Q: What surface of the target does this binder cover?

A: The target is an S1 motif domain-containing protein from Micrococcales. The binder, an 84-residue minibinder, pairs with an exposed strand edge and spreads over a neighbouring helix and several loops. All structures and binding changes here come from computation, not measurement.

Q: These are the starting sequences.

Target: MDPDWIEHRRSDDRERVGWMKPVDDGFVAIDLLGRPRTGVVDWLHAEETLDALGIGYLADPYELRLESGDWLRVRIAEVSSASVRVKKDDWGDMSAPQIYYEVPFPVHEDLLRSLSRPDGR

Binder: MRYLVFEVPDNEETLRAVLEMLAEYGFKLPYVRKSPDGRRNVFIISTDDFEKFVEEISKEEGKKLSLEEAFRAMLERYLKKLNQ

Computed backbone of the complex, before any changes:
């Protein structure tokens, strides 16, 4: 993790919701997966973006790009500043083996992407 | 800081077991929402103390466990205790 990133916690619950990355005269809001969620903006804008995002997006469905070039539907299982662990979505089949993949932090959308779309949701 | 995203079947017994376990072990209140298919509850749990919890449960289980494995092992114990 880049040491210049400034950890941000919401004031009401102290929940860590991401980082602010200094860039030029401003900041980029960085989420818990290490993804930029804004362009270069002022402190208040980056703060408001992270506070609004919260942590609930970790529960969204994702796709993982396989070496074949195909996309596999996955669920996030564990997140740290070292790596993100995802598992094959088994659609609630409790008898299915748990199949895990490790994804480097920060996450790049050409490897792991939200099924909900990157287009502003 | 680490985050565990943990999914369990959407039923009252399992939900109660998760919440009772979290309270007993001193985890803070989790974020909860439904899985995309609506059949599971998804918990997002964060703490700086996961390493101690994992180490203790791994010792009790006699093998090295991941965070999710440790959490699942404890949940199974709670369900057994509560289950009819």
């Amino acid at each position: 993790m880049d040491p210049d990133w400034i950890e941000h916690r919401r004031s009401d619950d102290r929940e860590r919701v991401g980082w602010m990355k200094p860039v030029d005269d401003g900041f980029v809001a960085i989420d818990l997966l290490g993804r930029p969620r804004t362009g270069v903006v002022d402190w208040l804008h980056a703060e408001e973006t992270l506070d609004a995002l919260g942590i609930g997006y970790l529960a969204d469905p994702y796709e993982l790009r396989l070496e074949s070039g195909d996309w596999l539907r996955v669920r996030i299982a564990e997140v740290s500043s070292a790596s993100v662990r995802v598992k094959k979505d088994d659609w609630g089949d409790m008898s299915a083996p748990q199949i895990y993949y490790e994804v480097p932090f920060p996450v790049h959308e050409d490897l792991l992407r939200s099924l909900s779309r990157p287009d502003g949701r | 800081m680490r985050y565990l995203v943990f999914e369990v079947p959407d039923n009252e017994e399992t939900l109660r077991a998760v919440l009772e376990m979290l309270a007993e072990y001193g985890f803070k209140l989790p974020y909860v929402r439904k899985s995309p298919d609506g059949r599971r509850n998804v918990f997002i749990i964060s703490t700086d103390d996961f390493e101690k919890f994992v180490e203790e449960i791994s010792k009790e289980e006699g093998k090295k466990l991941s965070l999710e494995e440790a959490f699942r092992a404890m949940l199974e114990r709670y369900l057994k205790k509560l289950n009819q």

On the binder's first strand, R2 and E7 form salt bridges with target E78 and R75. On its third helix, E68 touches target E78, K87 and Y100, and R72 lies near K87. Is R2E/E7L/E68P/R72Q predicted to be beneficial?

A: No, detrimental. L7 and P68 still find packing, but three salt bridges disappear and E2 faces the like charge of target E78. Poorer charge matching is a plausible cause.

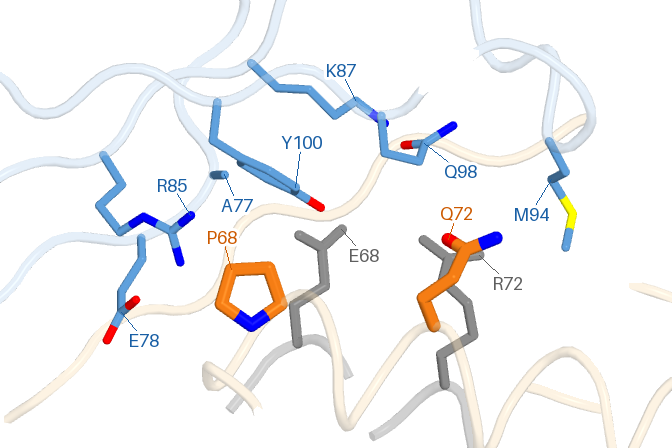
E68P and R72Q near target E78, K87 and Y100, with old side chains gray, new ones orange and target residues blue. Only one of the repeated predictions is pictured each time, with dashes for its possible hydrogen bonds; the text goes by what most predictions agree on, which may be fewer bonds.

Q: First-strand Y3 and V5 make backbone hydrogen bonds to target V79 and A77, and Y3 also bonds to target R16. What affinity change is expected for Y3F/V5P?

A: A decrease. Both new residues pack, but F3 loses the R16 bond and P5 the A77 pairing. Proline has no backbone NH, so it probably disrupts the shared sheet.

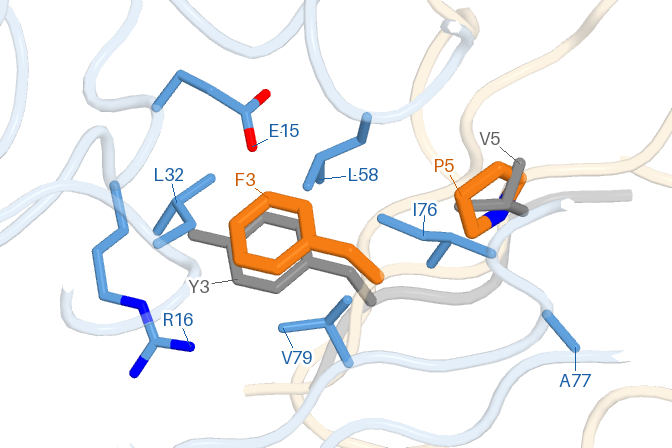
Y3F and V5P beside target R16, A77 and V79.

Q: E7 pairs with target R75, and third-strand V42 rests on target A59. Is E7L/V42W modelled as a stronger or weaker binder than the start?

A: A weaker one. L7 lies against target W91 and G92, while W42 reaches R75. The lost salt bridge or the added bulk could be responsible.

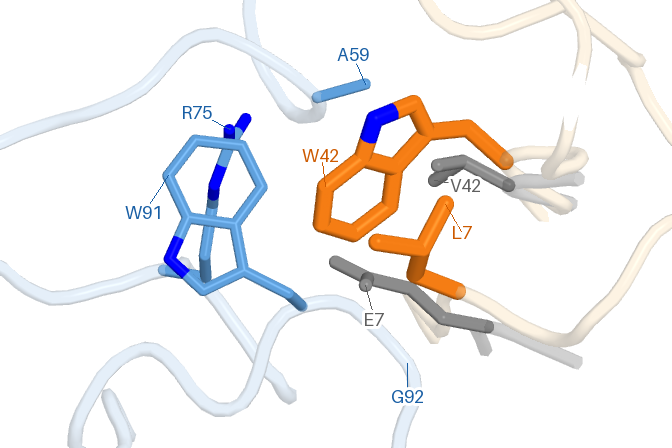
E7L and V42W with target A59, R75 and W91.

Q: Y3's ring lies against target L32, L58 and V79, and E68 pairs with target K87. Does Y3G/E68D weaken or strengthen predicted binding?

A: It weakens it. G3 keeps only its backbone pairing, and the shorter D68 holds target Y100 but loses K87. Flexible glycine may also loosen the strand.

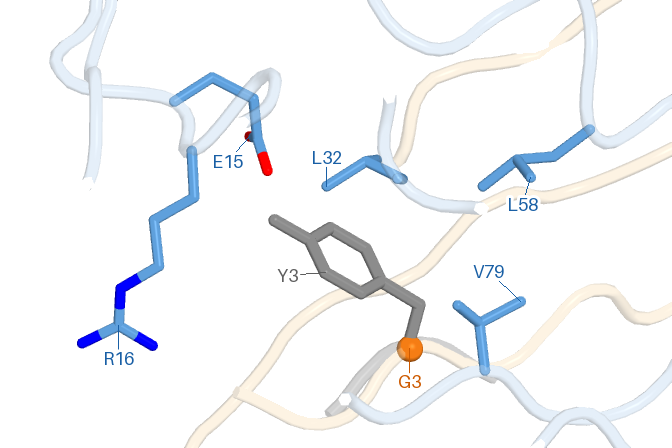
Y3G facing target L32, L58 and V79.

Q: Y3W/S66I changes that same tyrosine and a loop serine that grazes target E78 and R85. Is the prediction better, worse or the same?

A: Better, so this becomes the best design so far. W3 trades the hydrogen bond to target R16 for packing, and I66 settles against target R85 and Y100. Extra buried nonpolar surface probably helps, though neither swap is tested alone.

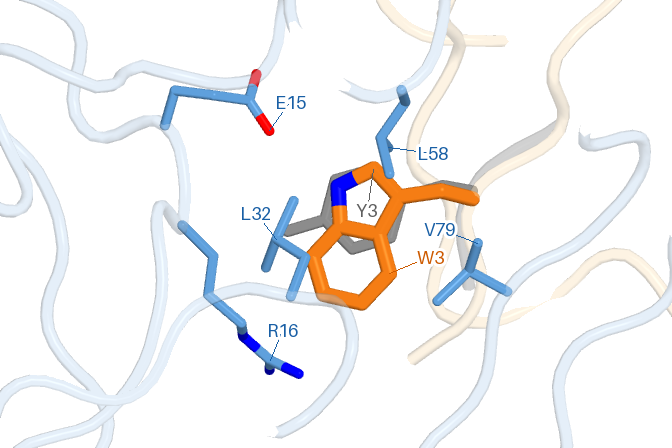
Y3W among target R16, L32, L58 and V79.

Q: In that design, V5 sits against target L58, I76 and A77, and third-helix E69 touches target Y100. Is modelled binding better after V5Y/E69V, or not?

A: It is far worse. The binder cannot be placed reliably, so there are no contacts to interpret. Tyrosine may be too large for valine's place in the strand pairing.

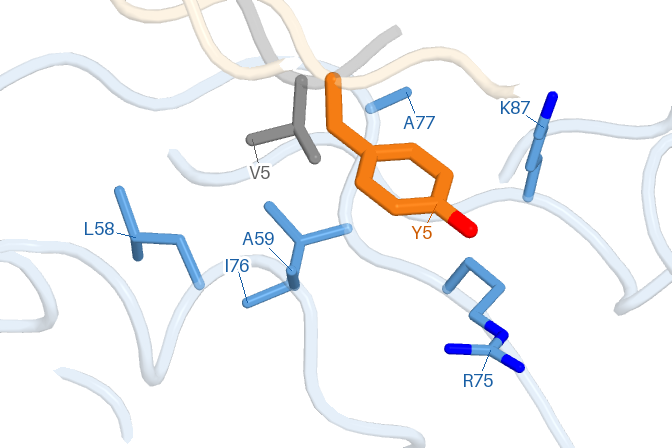
V5Y near target L58, I76 and A77.

Q: Second-helix F50 has no consistent target contact, while I66 touches target R85 and Y100. Can F50L/I66L be expected to help?

A: No, it is predicted to hurt. L50 stays off the interface and L66 keeps the same partners, so the contacts do not explain the result.

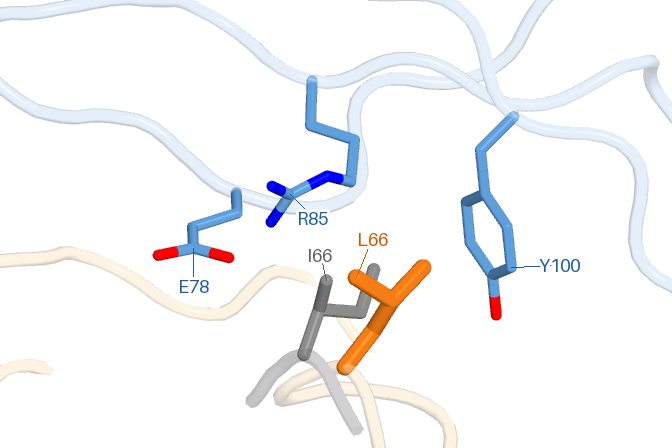
I66L beside target R85 and Y100.

Q: Third-strand R40 pairs with target D89 and touches W91 and G92. How is affinity expected to change with R40I/I66T, which also replaces the loop isoleucine?

A: It falls. I40 keeps only W91, and T66 has no lasting contact. Losing isoleucine's packing on target R85 and Y100 is one likely contributor.

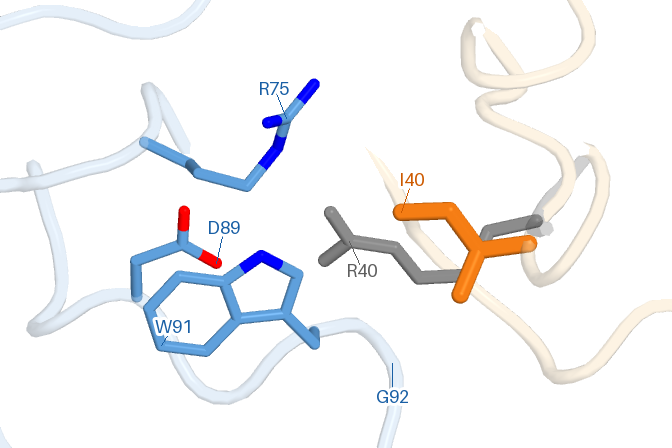
R40I with target D89, W91 and G92.

Q: Loop residue D37 touches target W91, and R72 meets target Q98 close to K87. Is D37E/R72L predicted to be stronger or weaker than the best design so far?

A: Weaker. Neither new side chain holds on to the target. The lost packing may outweigh any relief from removing a positive charge near K87.

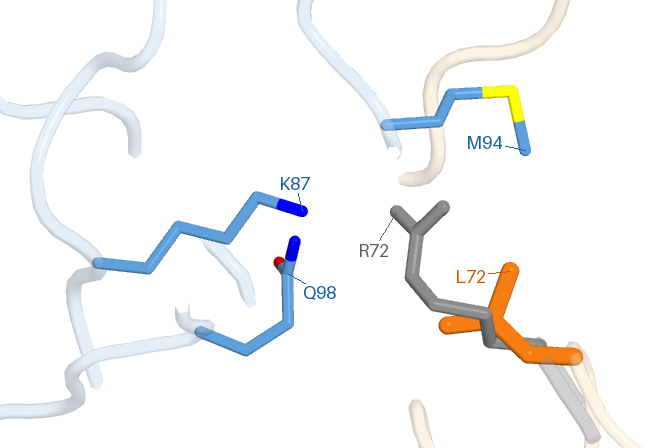
R72L near target K87, M94 and Q98.

Q: R2 now only brushes the target strand, while E68 bonds to target K87 and Y100. Does R2K/E68F strengthen or weaken computed binding?

A: Neither; it is about level, and the swaps are not kept. K2 forms a salt bridge with target E78, and F68 lies against target A77, E78, K87 and Y100. These gains may offset glutamate's lost bonds.

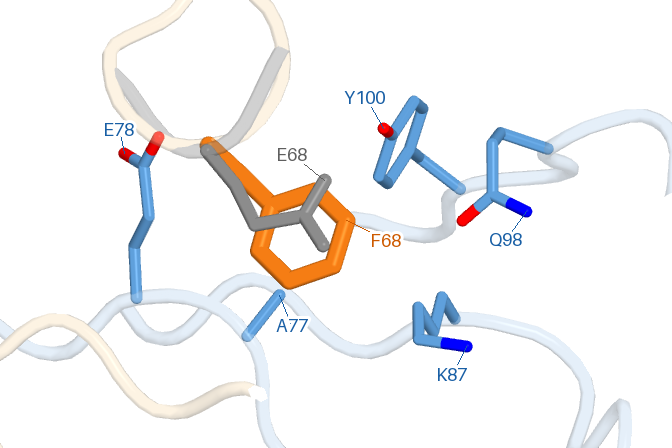
E68F against target A77, E78, K87 and Y100.

Q: E7 pairs with target R75, second-strand Y31 touches target I55, and E68 and E69 both meet target Y100. Is E7W/Y31W/E68I/E69Y predicted to bind better, worse or the same?

A: Far worse. W31 spreads onto target G56 and A59, but W7 merely leans on R75, and I68 and Y69 disengage. Losing two salt bridges along with that helix packing probably costs more than W31 returns.

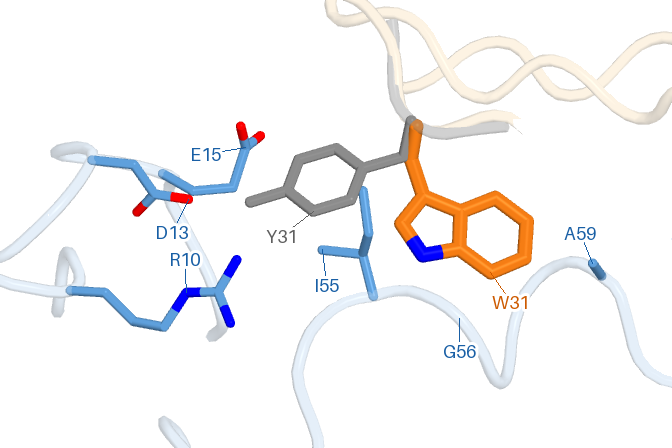
Y31W over target I55, G56 and A59.

Q: R2 skims target E78, and W3 covers target R16, L32, L58 and V79. P30 and F43, on the second and third strands, make no regular contact. Does predicted binding improve after R2Q/W3L/P30V/F43I?

A: Yes, and all four swaps carry forward. Q2 hydrogen-bonds to E78 and V30 reaches target E15 and I55, while L3 keeps only backbone pairing and I43 stays off the interface. The new contacts may help, as may removing proline from a strand, but the credit cannot be divided.

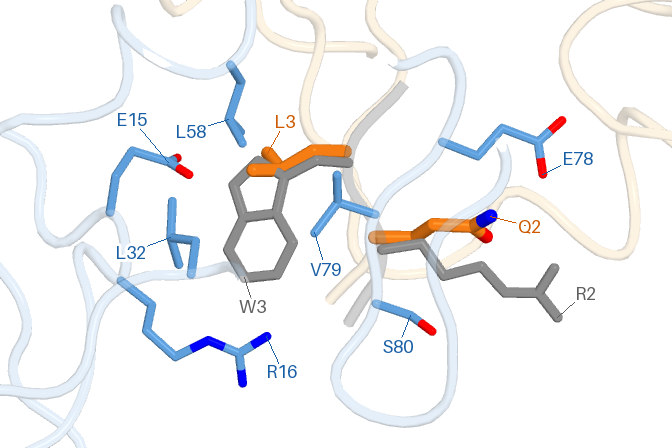
W3L and R2Q near target L58, E78 and V79.

Q: Here loop residue P36 has no stable contact, and R40 touches only target G92. Can P36N/R40S be regarded as beneficial in the model?

A: No, it is inconsequential and is not kept. Neither new residue engages the target, suggesting that R40's remaining contact is worth little.

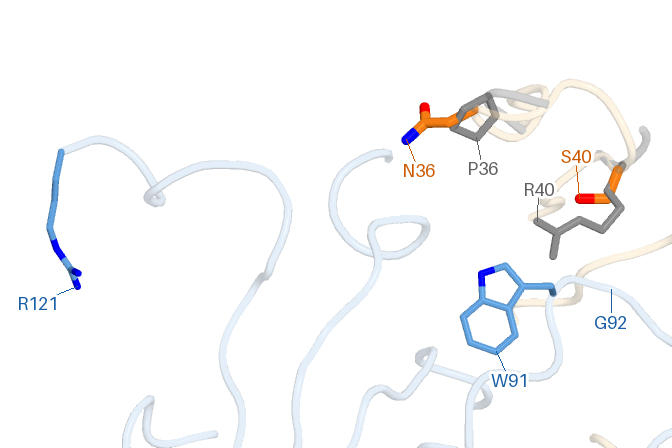
R40S and P36N with target W91 and G92.

Q: L3 pairs with the backbone of target V79, and I66 still rests on target R85 and Y100. What is the expected affinity change for L3Y/I66T?

A: A decrease. Y3 regains its packing and hydrogen-bonds to target E15 and R16, but T66 scarcely reaches its partners. Both variants containing I66T lose ground, which points toward that swap without isolating it.

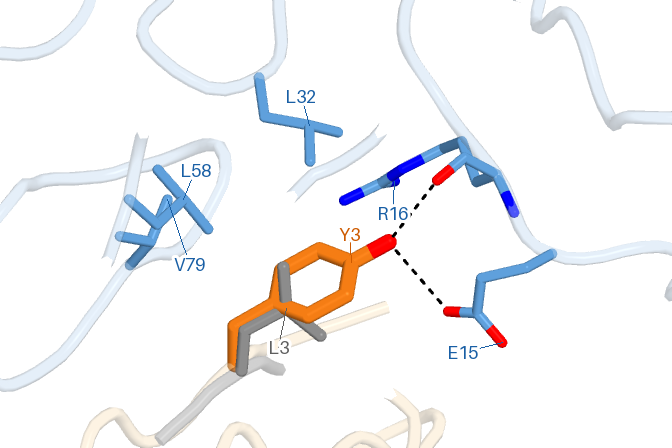
L3Y among target E15, R16, L32 and L58.

Q: Y31 covers target I55, G56 and A59, and third-strand S46 hydrogen-bonds to target E15. Does Y31V/S46R make a stronger or weaker predicted binder?

A: A weaker one. R46 gains a salt bridge with E15, but V31 reaches only I55. The ring's broad cover of the target helix may matter more than another charge pair.

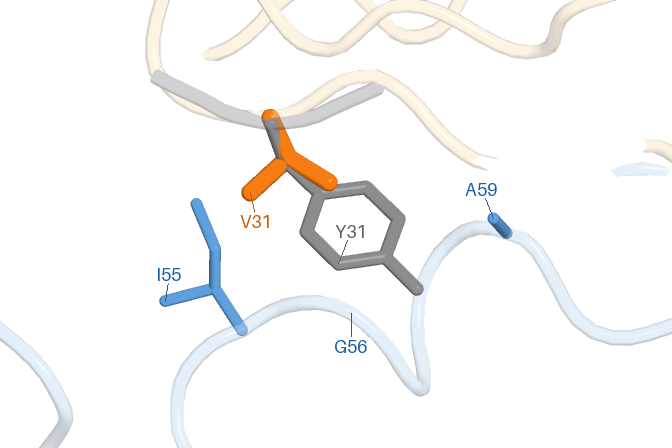
Y31V beside target I55, G56 and A59.

Q: L3 pairs with target V79, while second-strand R33 bonds to target D60 and the backbone of G56. Does L3I/R33Q weaken or strengthen modelled binding?

A: It weakens it. I3 adds contact with target L32 and L58, but Q33 only grazes target A59. The shorter, neutral glutamine makes neither of arginine's bonds, which is the likelier cost.

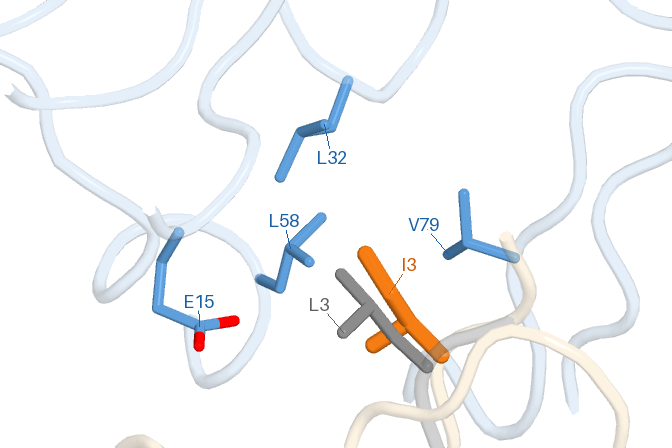
L3I facing target L32, L58 and V79.

Q: First-strand F6 has no persistent target contact, and second-strand K28 bonds to target E15 and the backbone of D13. Is predicted binding better after F6T/K28R, or not?

A: Better, yes, and both swaps are kept. R28 retains the E15 salt bridge but loses D13, T6 stays off the interface, and L3 now nestles against target V79. These contacts do not clearly explain the gain.

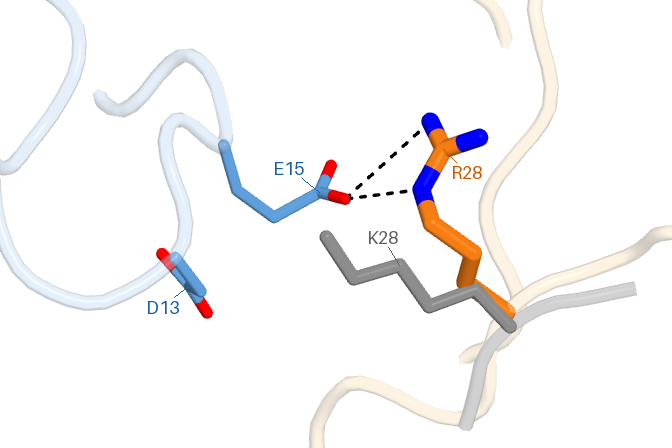
K28R with target D13 and E15.

Q: Which design is best overall?

A: That last variant, which is predicted to bind far better than the start, with a confidently modelled interface. It carries R2Q/Y3L/F6T/K28R/P30V/F43I/S66I.

Its sequence is: MQLLVTEVPDNEETLRAVLEMLAEYGFRLVYVRKSPDGRRNVIIISTDDFEKFVEEISKEEGKKLILEEAFRAMLERYLKKLNQ

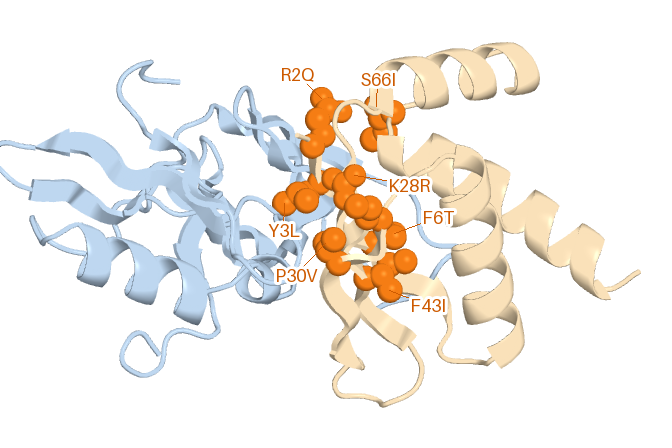
The final complex, with the target pale blue, the binder pale orange and side chains that differ from the start as orange spheres.

Q: What does this target want from a binder?

A: The predictions favor an intact strand pairing, from binder positions 3 and 5 to target V79 and A77. Position 5 suits a compact valine, while position 3 accommodates leucine or a large aromatic. Binder V30, Y31, V42 and I44 supply nonpolar cover for the target helix, and isoleucine is favored at 66, against target R85 and Y100.

Around that core, they favor matched polar partners: binder E7 with target R75, R28 with target E15, R33 with target D60, and a hydrogen-bond donor at 2 near target E78. Position 68 appears to accept glutamate or phenylalanine against target K87 and Y100.

They disfavor glycine at 3, proline or tyrosine at 5, an acid at 2, threonine at 66, and giving up the charges at 7 and 33. Every variant combines swaps, so each of these preferences remains an inference.